The target was a nucleotidyltransferase domain-containing protein from a Saprospiraceae bacterium, possibly a single domain of it. The site spanned helices, strands and loops, mixing hydrophobic patches with charged residues.

Target sequence: MLTRKALTNLLTGVFNELVDMGLRPDRMILFGSYAKGNIHAYSDVDLAIWNKKFIGEGLIDFELVQPVLRKFRAVNSIDFKMYPTGATAENFDPFIEEIERDGMLWVPEVNALQKVHSVSKSHFST

Starting minibinder, 66 residues: MDYIRKLRRELLFEFLNRQLRRSKKFFRRLKKRKKSSRRKYRKAYEQVYFLEKQAKKVAEELFEEQ

The predicted pose of the binder on its target:
């Protein structure tokens, strides 16, 4: 299992690799065991990512992210959920409800995780 | 078969099995809630069925190439 620092380093590396591949996520949410704090030795790092190039077909979208899975395999297993931009629990995949409820949003500007609710309030002062 | 193609297929199999495990757990949770809409229940069932079929196909391809 990863320490908090190692998890942050992994998420930074994963996000940057996705950017380098032209797949910069519109949203990236850590969910599952690591987001809930229910970690064991074999826990996957569960990441939901949204991008306009994802079509929502797992086999096709897998090919787009497969280099990331390969690059970081030695650090930890990563389990991607890939969604087209604008996908919601209502219009696309009801599992998104659980991702948003239990998950932590990756904030690339500060390389940190935040609660999904708190990030949605951050833009009122301008 | 070269090393990269074999690694890609192993990664695909691992990916599909993780997706399948997650989808089965989600389907079971929807069954327990009793408030799940028919749409959510049907989508979750179809996802499990699709993933089982794809994981089996990839497994067969891996064994055929051994």
């Amino acid at each position: 299992m990863l320490t908090r620092k190692a998890l942050t380093n992994l998420l930074t590396g994963v996000f940057n690799e996705l950017v380098d591949m032209g797949l910069r996520p519109d949203r990236m949410i850590l969910f599952g065991s690591y987001a809930k704090g229910n970690i064991h030795a074999y826990s996957d790092v569960d990441l939901a990512i949204w991008n306009k190039k994802f079509i929502g077909e797992g086999l096709i979208d897998f090919e787009l992210v497969q280099p990331v899975l390969r690059k970081f395999r030695a650090v930890n297993s990563i389990d991607f959920k890939m969604y087209p931009t604008g996908a919601t629990a209502e219009n696309f995949d009801p599992f998104i409800e659980e991702i948003e409820r239990d998950g932590m949003l990756w904030v690339p500007e500060v390389n940190a995780l935040q609660k999904v609710h708190s990030v949605s309030k951050s833009h009122f002062s301008t | 078969m070269d090393y990269i193609r074999k690694l890609r297929r192993e990664l695909l199999f691992e990916f599909l099995n993780r997706q399948l495990r997650r989808s089965k757990k989600f389907f079971r949770r929807l069954k327990k809630r009793k408030k799940s809409s028919r749409r959510k229940y049907r989508k979750a069932y179809e996802q499990v069925y699709f993933l089982e079929k794809q994981a089996k196909k990839v497994a067969e391809e891996l064994f055929e190439e051994q």

Binder helix 1 ran past target Phe62, Asp79 and Phe95, while helix 2 met target Leu59 and Pro94. All structures and binding effects described here were computational predictions, not measurements. A script applied mutations to the best design so far, called the reference, and they were carried forward only when they improved on it.

## Design 1

R8S+F15W+Q54D changed binder Arg8, salt-bridged to target Glu63; Phe15, against target Phe62 and Met82; and Gln54, against target Leu59. The variant showed better predicted binding and became the reference.

Trp15 kept the old packing, reached target Gly58 and hydrogen-bonded to the Phe80 backbone. Ser8 hydrogen-bonded to target Gln66 and Arg70, and Asp54 stayed against Leu59. The indole plausibly helped by combining aromatic surface with a hydrogen-bond donor, although no mutation was isolated.

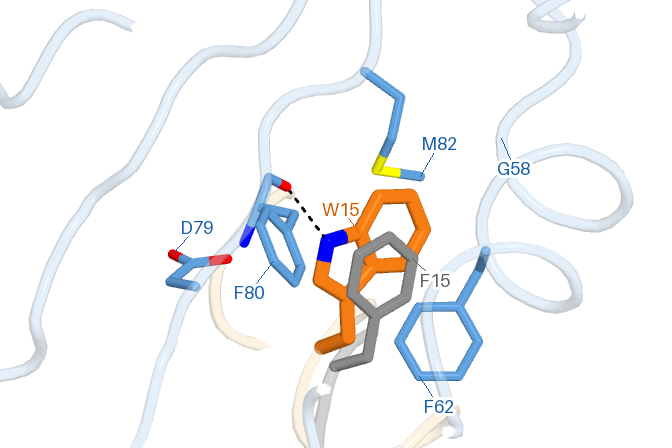
F15W beside target Gly58, Phe62, Phe80 and Met82, with the old side chain gray, the new one orange and target residues blue. Dashes in these pictures mark polar contacts in a single prediction; only those that persist from model to model count as bonds in the text.

## Design 2

In L7K+R22M+Q47I+K53A, binder Leu7 had touched target Arg70, Gln47 had hydrogen-bonded to target Asp93, and Lys53 had no lasting partner. Binder Arg22 had lain against target Phe31 and Phe95 while pairing with Asp46 and Asp79. Entry note: this variant was predicted to bind more tightly than the reference, and replaced it.

Met22 nestled against target Phe31, Lys81 and Phe95, while binder Arg18 gained a salt bridge to Asp79. Ile47 rested on target Asp93, Lys7 only grazed Arg70, and Ala53 stayed free. An uncharged side chain at 22 may have better suited its aromatic and positive neighbors.

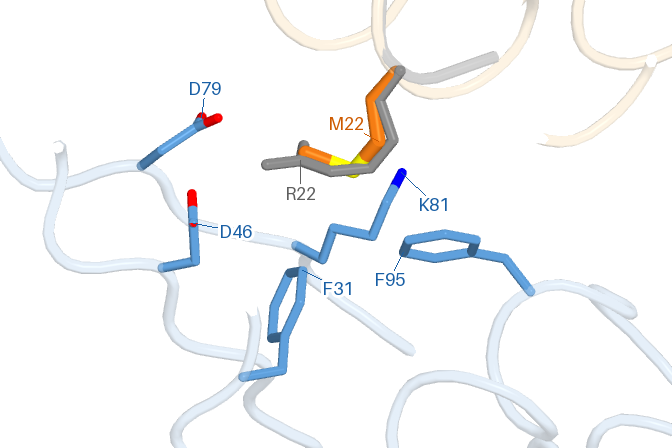
R22M among target Phe31, Asp46, Asp79, Lys81 and Phe95.

## Design 3

E14F+R33N+D54S replaced binder Glu14, paired with target Arg73; Arg33, paired with target Glu97 near Arg101; and Asp54, against target Leu59. Upon mutation, the modelled complex formed far less readily. No reliable binding geometry emerged, leaving the cause unresolved.

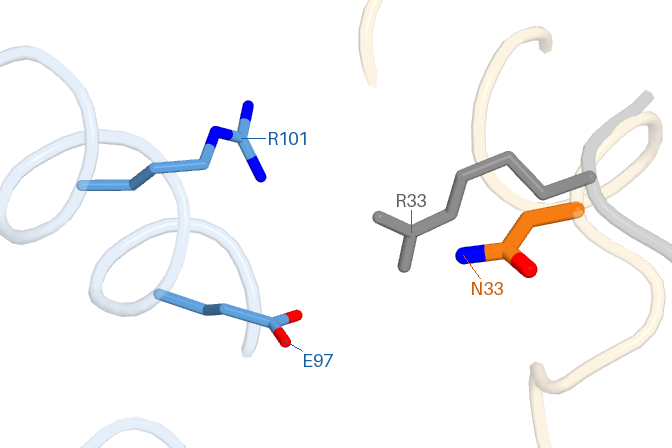
R33N laid onto the reference pose, near target Glu97 and Arg101.

## Design 4

R18F+K40F+K43V removed binder Arg18's salt bridges to target Asp44 and Asp79, and Lys40's to target Glu97. Both lysines had also touched target Pro94. The variant showed far poorer predicted binding, and its placement was uncertain. Stripping positive charges from beside an acidic surface was a likely cause.

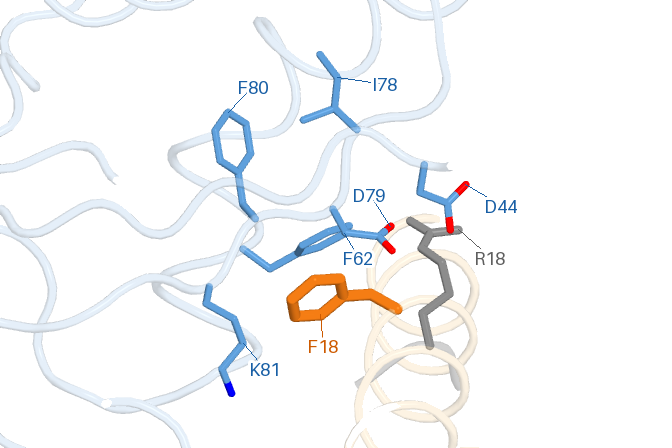
R18F near target Asp44, Phe62, Asp79 and Lys81.

## Design 5

S23P+R39Y+K57Q altered binder residues that only brushed target Lys81, Glu90 and Leu59, respectively. Entry note: this variant was predicted to bind far less tightly than the reference. It could not be placed with confidence. Proline lacks a backbone amide hydrogen and may have disrupted helix 1.

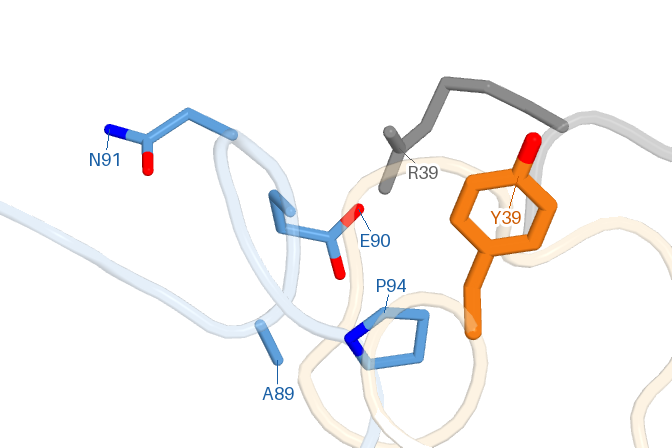
R39Y laid onto the reference pose, near target Glu90, Asn91 and Pro94.

## Design 6

W15R+R18T+K40D+I47V changed binder Trp15, seated against target Phe62 and Met82; Arg18 and Lys40, both paired with target carboxylates; and Ile47, on target Asp93. Upon mutation, the computed complex formed far less readily, with no dependable pose. Charge entering the hydrophobic patch and an acid facing target Glu97 were both plausible liabilities.

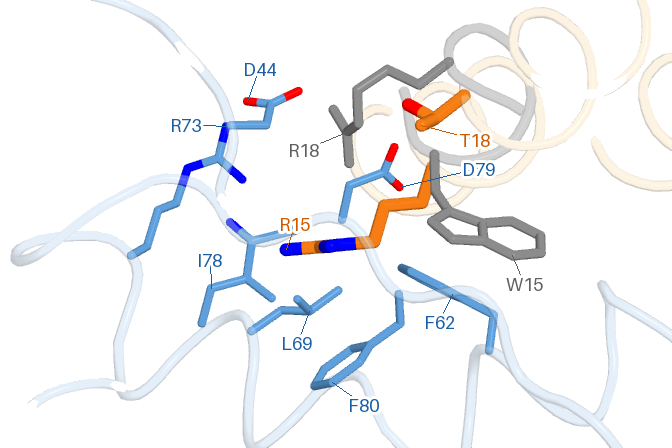
W15R+R18T laid onto the reference pose, near target Asp44, Phe62 and Asp79.

## Design 7

W15M+R18Y+S23W replaced binder Trp15, bonded to the target Phe80 backbone; Arg18, bridging target Asp44 and Asp79; and Ser23, skirting target Lys81. The variant showed far poorer modelled binding and no trustworthy geometry. Methionine lacks the indole's donor and tyrosine lacks arginine's charge, so either loss could have mattered.

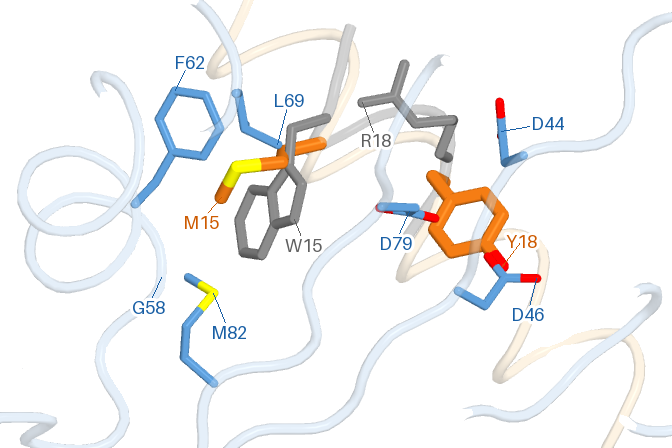
W15M+R18Y laid onto the reference pose, near target Asp44, Phe62, Asp79 and Met82.

## Design 8

Before L12H+R29Q+I47F, binder Leu12 covered target Leu59 and Phe62, Arg29 paired with target Glu98, and Ile47 touched target Asp93. Entry note: predicted binding was far weaker than for the reference. The pose was uncertain, but polar histidine may have matched the hydrophobic patch poorly.

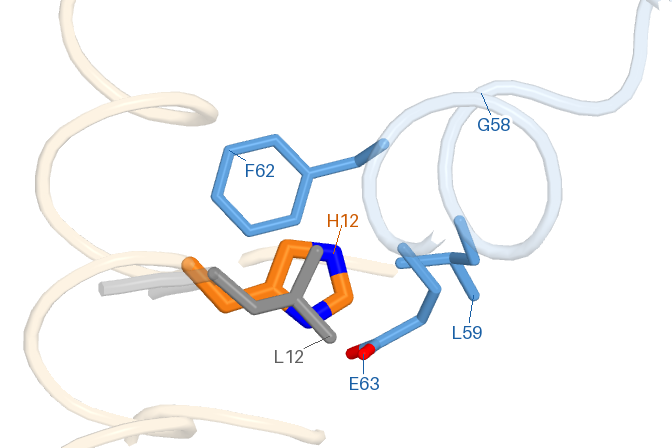
L12H beside target Gly58, Leu59, Phe62 and Glu63.

## Design 9

E14D+S23D+K43W changed binder Glu14, paired with target Arg73; Ser23, near target Lys81; and Lys43, on target Pro94. Upon mutation, the predicted complex formed far less readily. No reliable contacts were available to explain this, though tryptophan may have crowded the target loop.

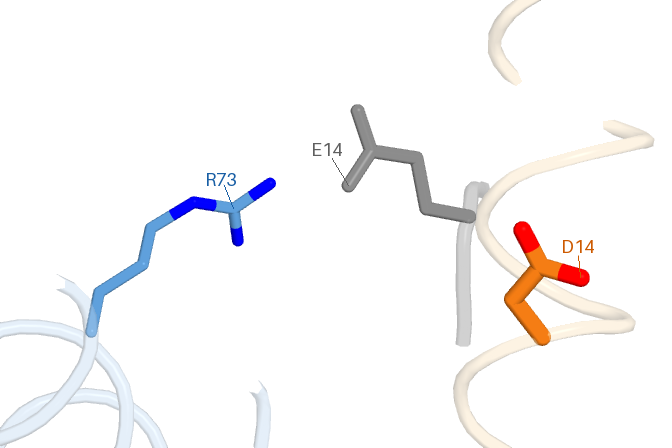
E14D laid onto the reference pose, beside target Arg73.

## Design 10

In K7Y+S8P+R29S+R33Q, binder Lys7 had grazed target Arg70, and Ser8 had hydrogen-bonded to target Glu63 and Gln66. Binder Arg29 and Arg33 had paired with target Glu98 and Glu97, respectively. The variant showed far poorer computed binding.

Tyr7 and Pro8 made only glancing contacts, and Ser29 and Gln33 held none steadily. Losing polar contacts at both ends of helix 1 probably contributed, perhaps along with strain from proline.

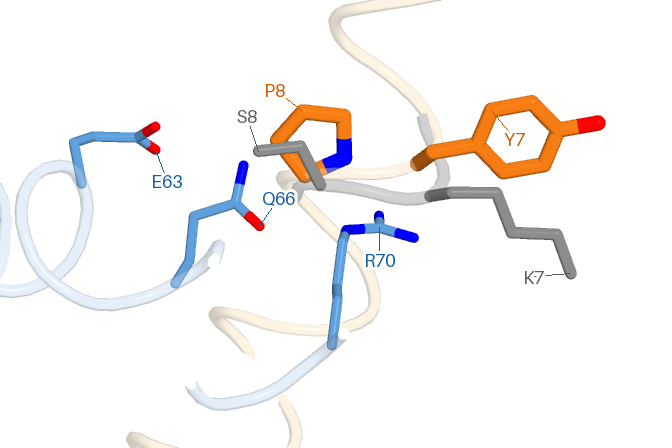
K7Y+S8P beside target Glu63, Gln66 and Arg70.

## Design 11

L11E+Q19Y+R39H replaced binder Leu11, against target Phe62 and Gln66; Gln19, hydrogen-bonded to target Asp79 and Lys81; and Arg39, brushing target Glu90. Entry note: this variant was expected to bind far less tightly than the reference. It found no convincing placement. Charge beside Phe62, or loss of the glutamine's donor and acceptor, might explain this.

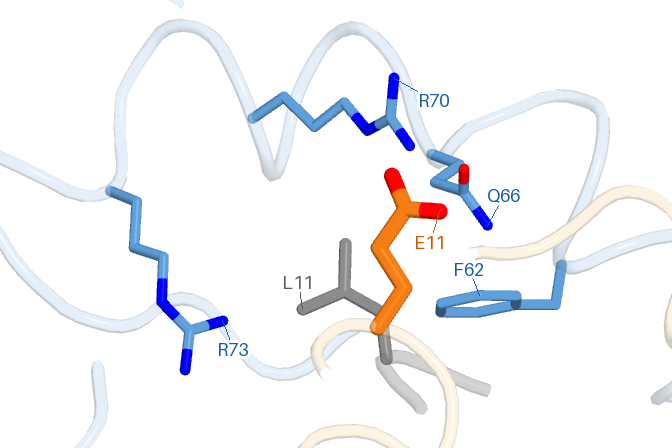
L11E laid onto the reference pose, near target Phe62, Gln66, Arg70 and Arg73.

## Design 12

S8R+E14Q+K57R changed binder Ser8, bonded to target Glu63 and Gln66; Glu14, paired with target Arg73; and Lys57, grazing target Leu59. Upon mutation, the modelled complex formed about as readily, and the reference was kept.

Arg8 salt-bridged to target Glu63 and leaned on Gln66, Gln14 had no steady partner, and Arg57 remained peripheral. Binder Trp15 gained a hydrogen bond to target Asp79. The Arg73 bridge appeared dispensable, unless these gains offset its loss.

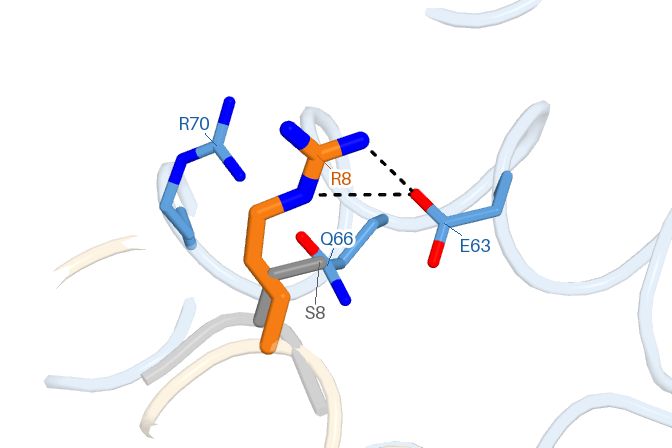
S8R beside target Glu63, Gln66 and Arg70.

## Design 13

S8L+K40N+I47Y replaced binder Ser8, bonded to target Glu63 and Gln66; Lys40, engaging target Pro94 and Glu97; and Ile47, on target Asp93. The variant showed far poorer predicted binding, without a credible pose. Lost polar contacts or added bulk at 47 could have been responsible.

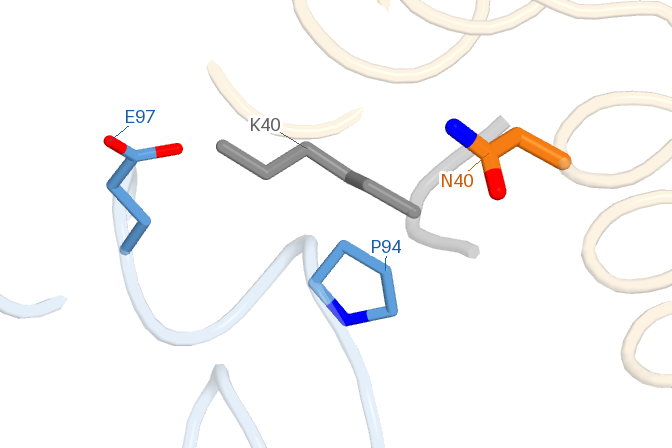
K40N laid onto the reference pose, near target Pro94 and Glu97.

## Design 14

Before S23H+K43M+F50K, binder Ser23 brushed target Lys81, Lys43 rested on target Pro94, and Phe50 had no persistent contact. Entry note: this variant was predicted to bind more tightly, and became the reference.

His23 hydrogen-bonded to target Lys81 and met Phe95. Met43 spread across target Glu90, Asn91, Phe92 and Pro94, Lys50 salt-bridged to target Glu57, and Trp15 added a hydrogen bond to target Asp79. Broader loop packing and new polar pairings probably shared the benefit.

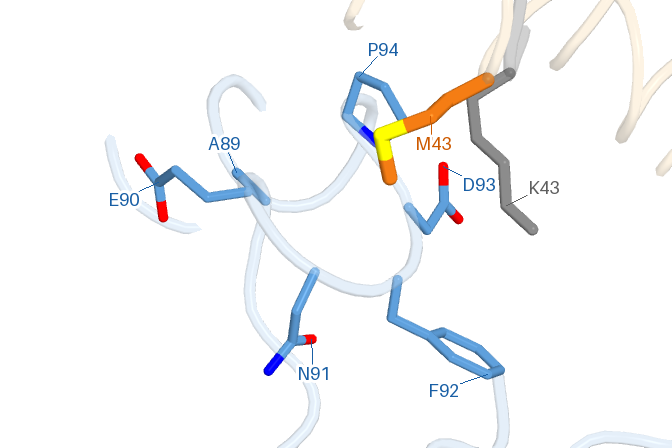
K43M against the target loop from Ala89 to Pro94.

## Design 15

R9H+R33F+K50V changed binder Arg9, grazing target Glu63; Arg33, close to the similarly charged target Arg101; and Lys50, paired with target Glu57. Upon mutation, the computed complex formed far less readily, and its geometry was unreliable. Reduced attraction to the acidic site may have outweighed any relief of repulsion.

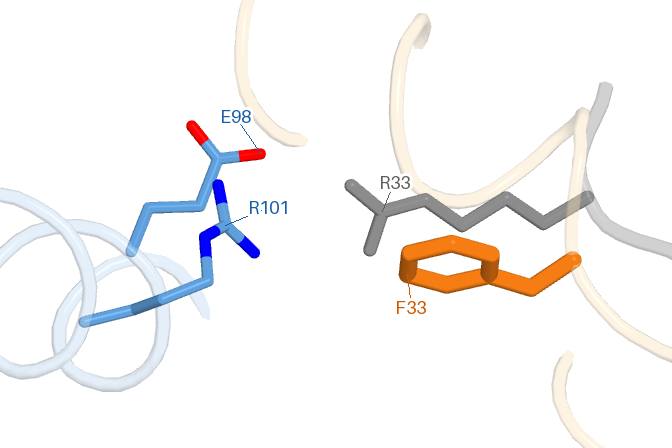
R33F laid onto the reference pose, near target Glu98 and Arg101.

## Design 16

S8Y+L11Q+M43Q replaced binder Ser8, bonded to target Glu63 and Gln66; Leu11, on target Phe62; and Met43, across the target loop. The variant showed far poorer modelled binding.

The binder shifted, with Tyr8 just reaching target Gln66, Gln11 grazing target Arg73, and Gln43 keeping only Pro94. The polar glutamines seemed poor substitutes for nonpolar packing, though the lost serine bonds may also have counted.

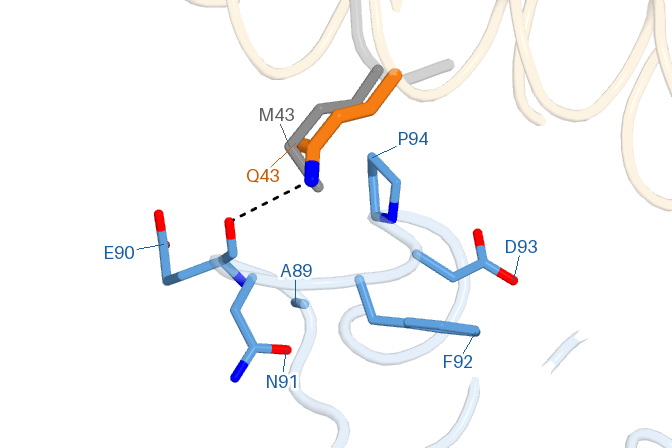
M43Q beside the target loop from Ala89 to Pro94.

## Design 17

In L11V+L16K+R33P+D54E, binder Leu11 had touched target Phe62, Leu16 had grazed target Leu59, and Arg33 had sat near target Arg101. Binder Asp54 had rested on Leu59 near target Glu57. Entry note: predicted binding was far weaker than for the reference.

Val11 kept Phe62, Lys16 skimmed target Gly58 and Leu59, and Pro33 had no steady partner. Glu54 lost Leu59 but stayed near the like-charged Glu57. Charge beside a hydrophobic patch and proline within a helix were plausible causes.

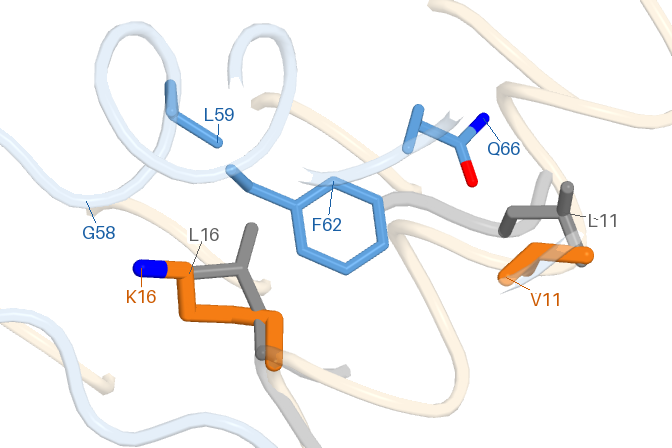
L11V+L16K beside target Gly58, Leu59, Phe62 and Gln66.

## Final design and target preferences

Design 14 was the overall best, with far better predicted binding than the start. It carried L7K+R8S+F15W+R22M+S23H+K43M+Q47I+F50K+K53A+Q54D.

Final sequence: MDYIRKKSRELLFEWLNRQLRMHKKFFRRLKKRKKSSRRKYRMAYEIVYKLEADAKKVAEELFEEQ

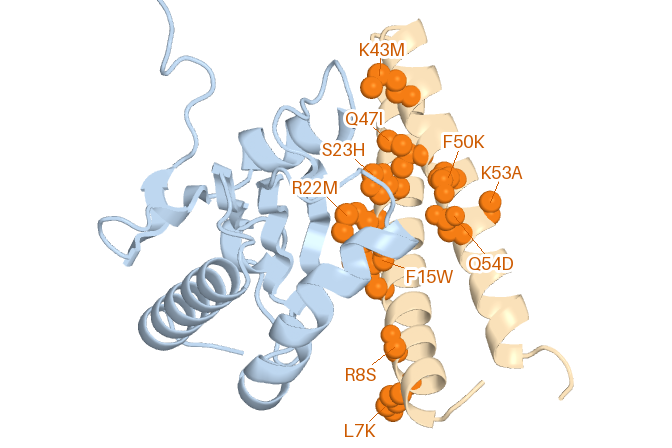
The whole final complex, with the target pale blue, the binder pale orange and side chains that differ from the start as orange spheres.

Because mutations always came in groups, preferences at single positions remained inferences. The predictions favored a hydrophobic face on binder helix 1: Leu11 and Leu12 on target Phe62, Trp15 against Phe62 and Met82 with a bond to the Phe80 backbone, and Met22 and Phe26 around target Phe95. On helix 2, they favored flexible, nonpolar Met43 along the target's Pro94 loop, with Ile47 nearby.

The favored polar residues had matching partners. Binder Ser8 hydrogen-bonded to target Glu63 and Gln66, Gln19 to Asp79 and Lys81, and His23 to Lys81. Positive binder residues Arg18, Arg29, Lys40 and Lys50 met target Asp79, Glu98, Glu97 and Glu57, respectively. The predictions disfavored designs that removed those charges, put polar or charged side chains on the hydrophobic contacts, placed aromatics at 43 or 47, or introduced proline into helix 1.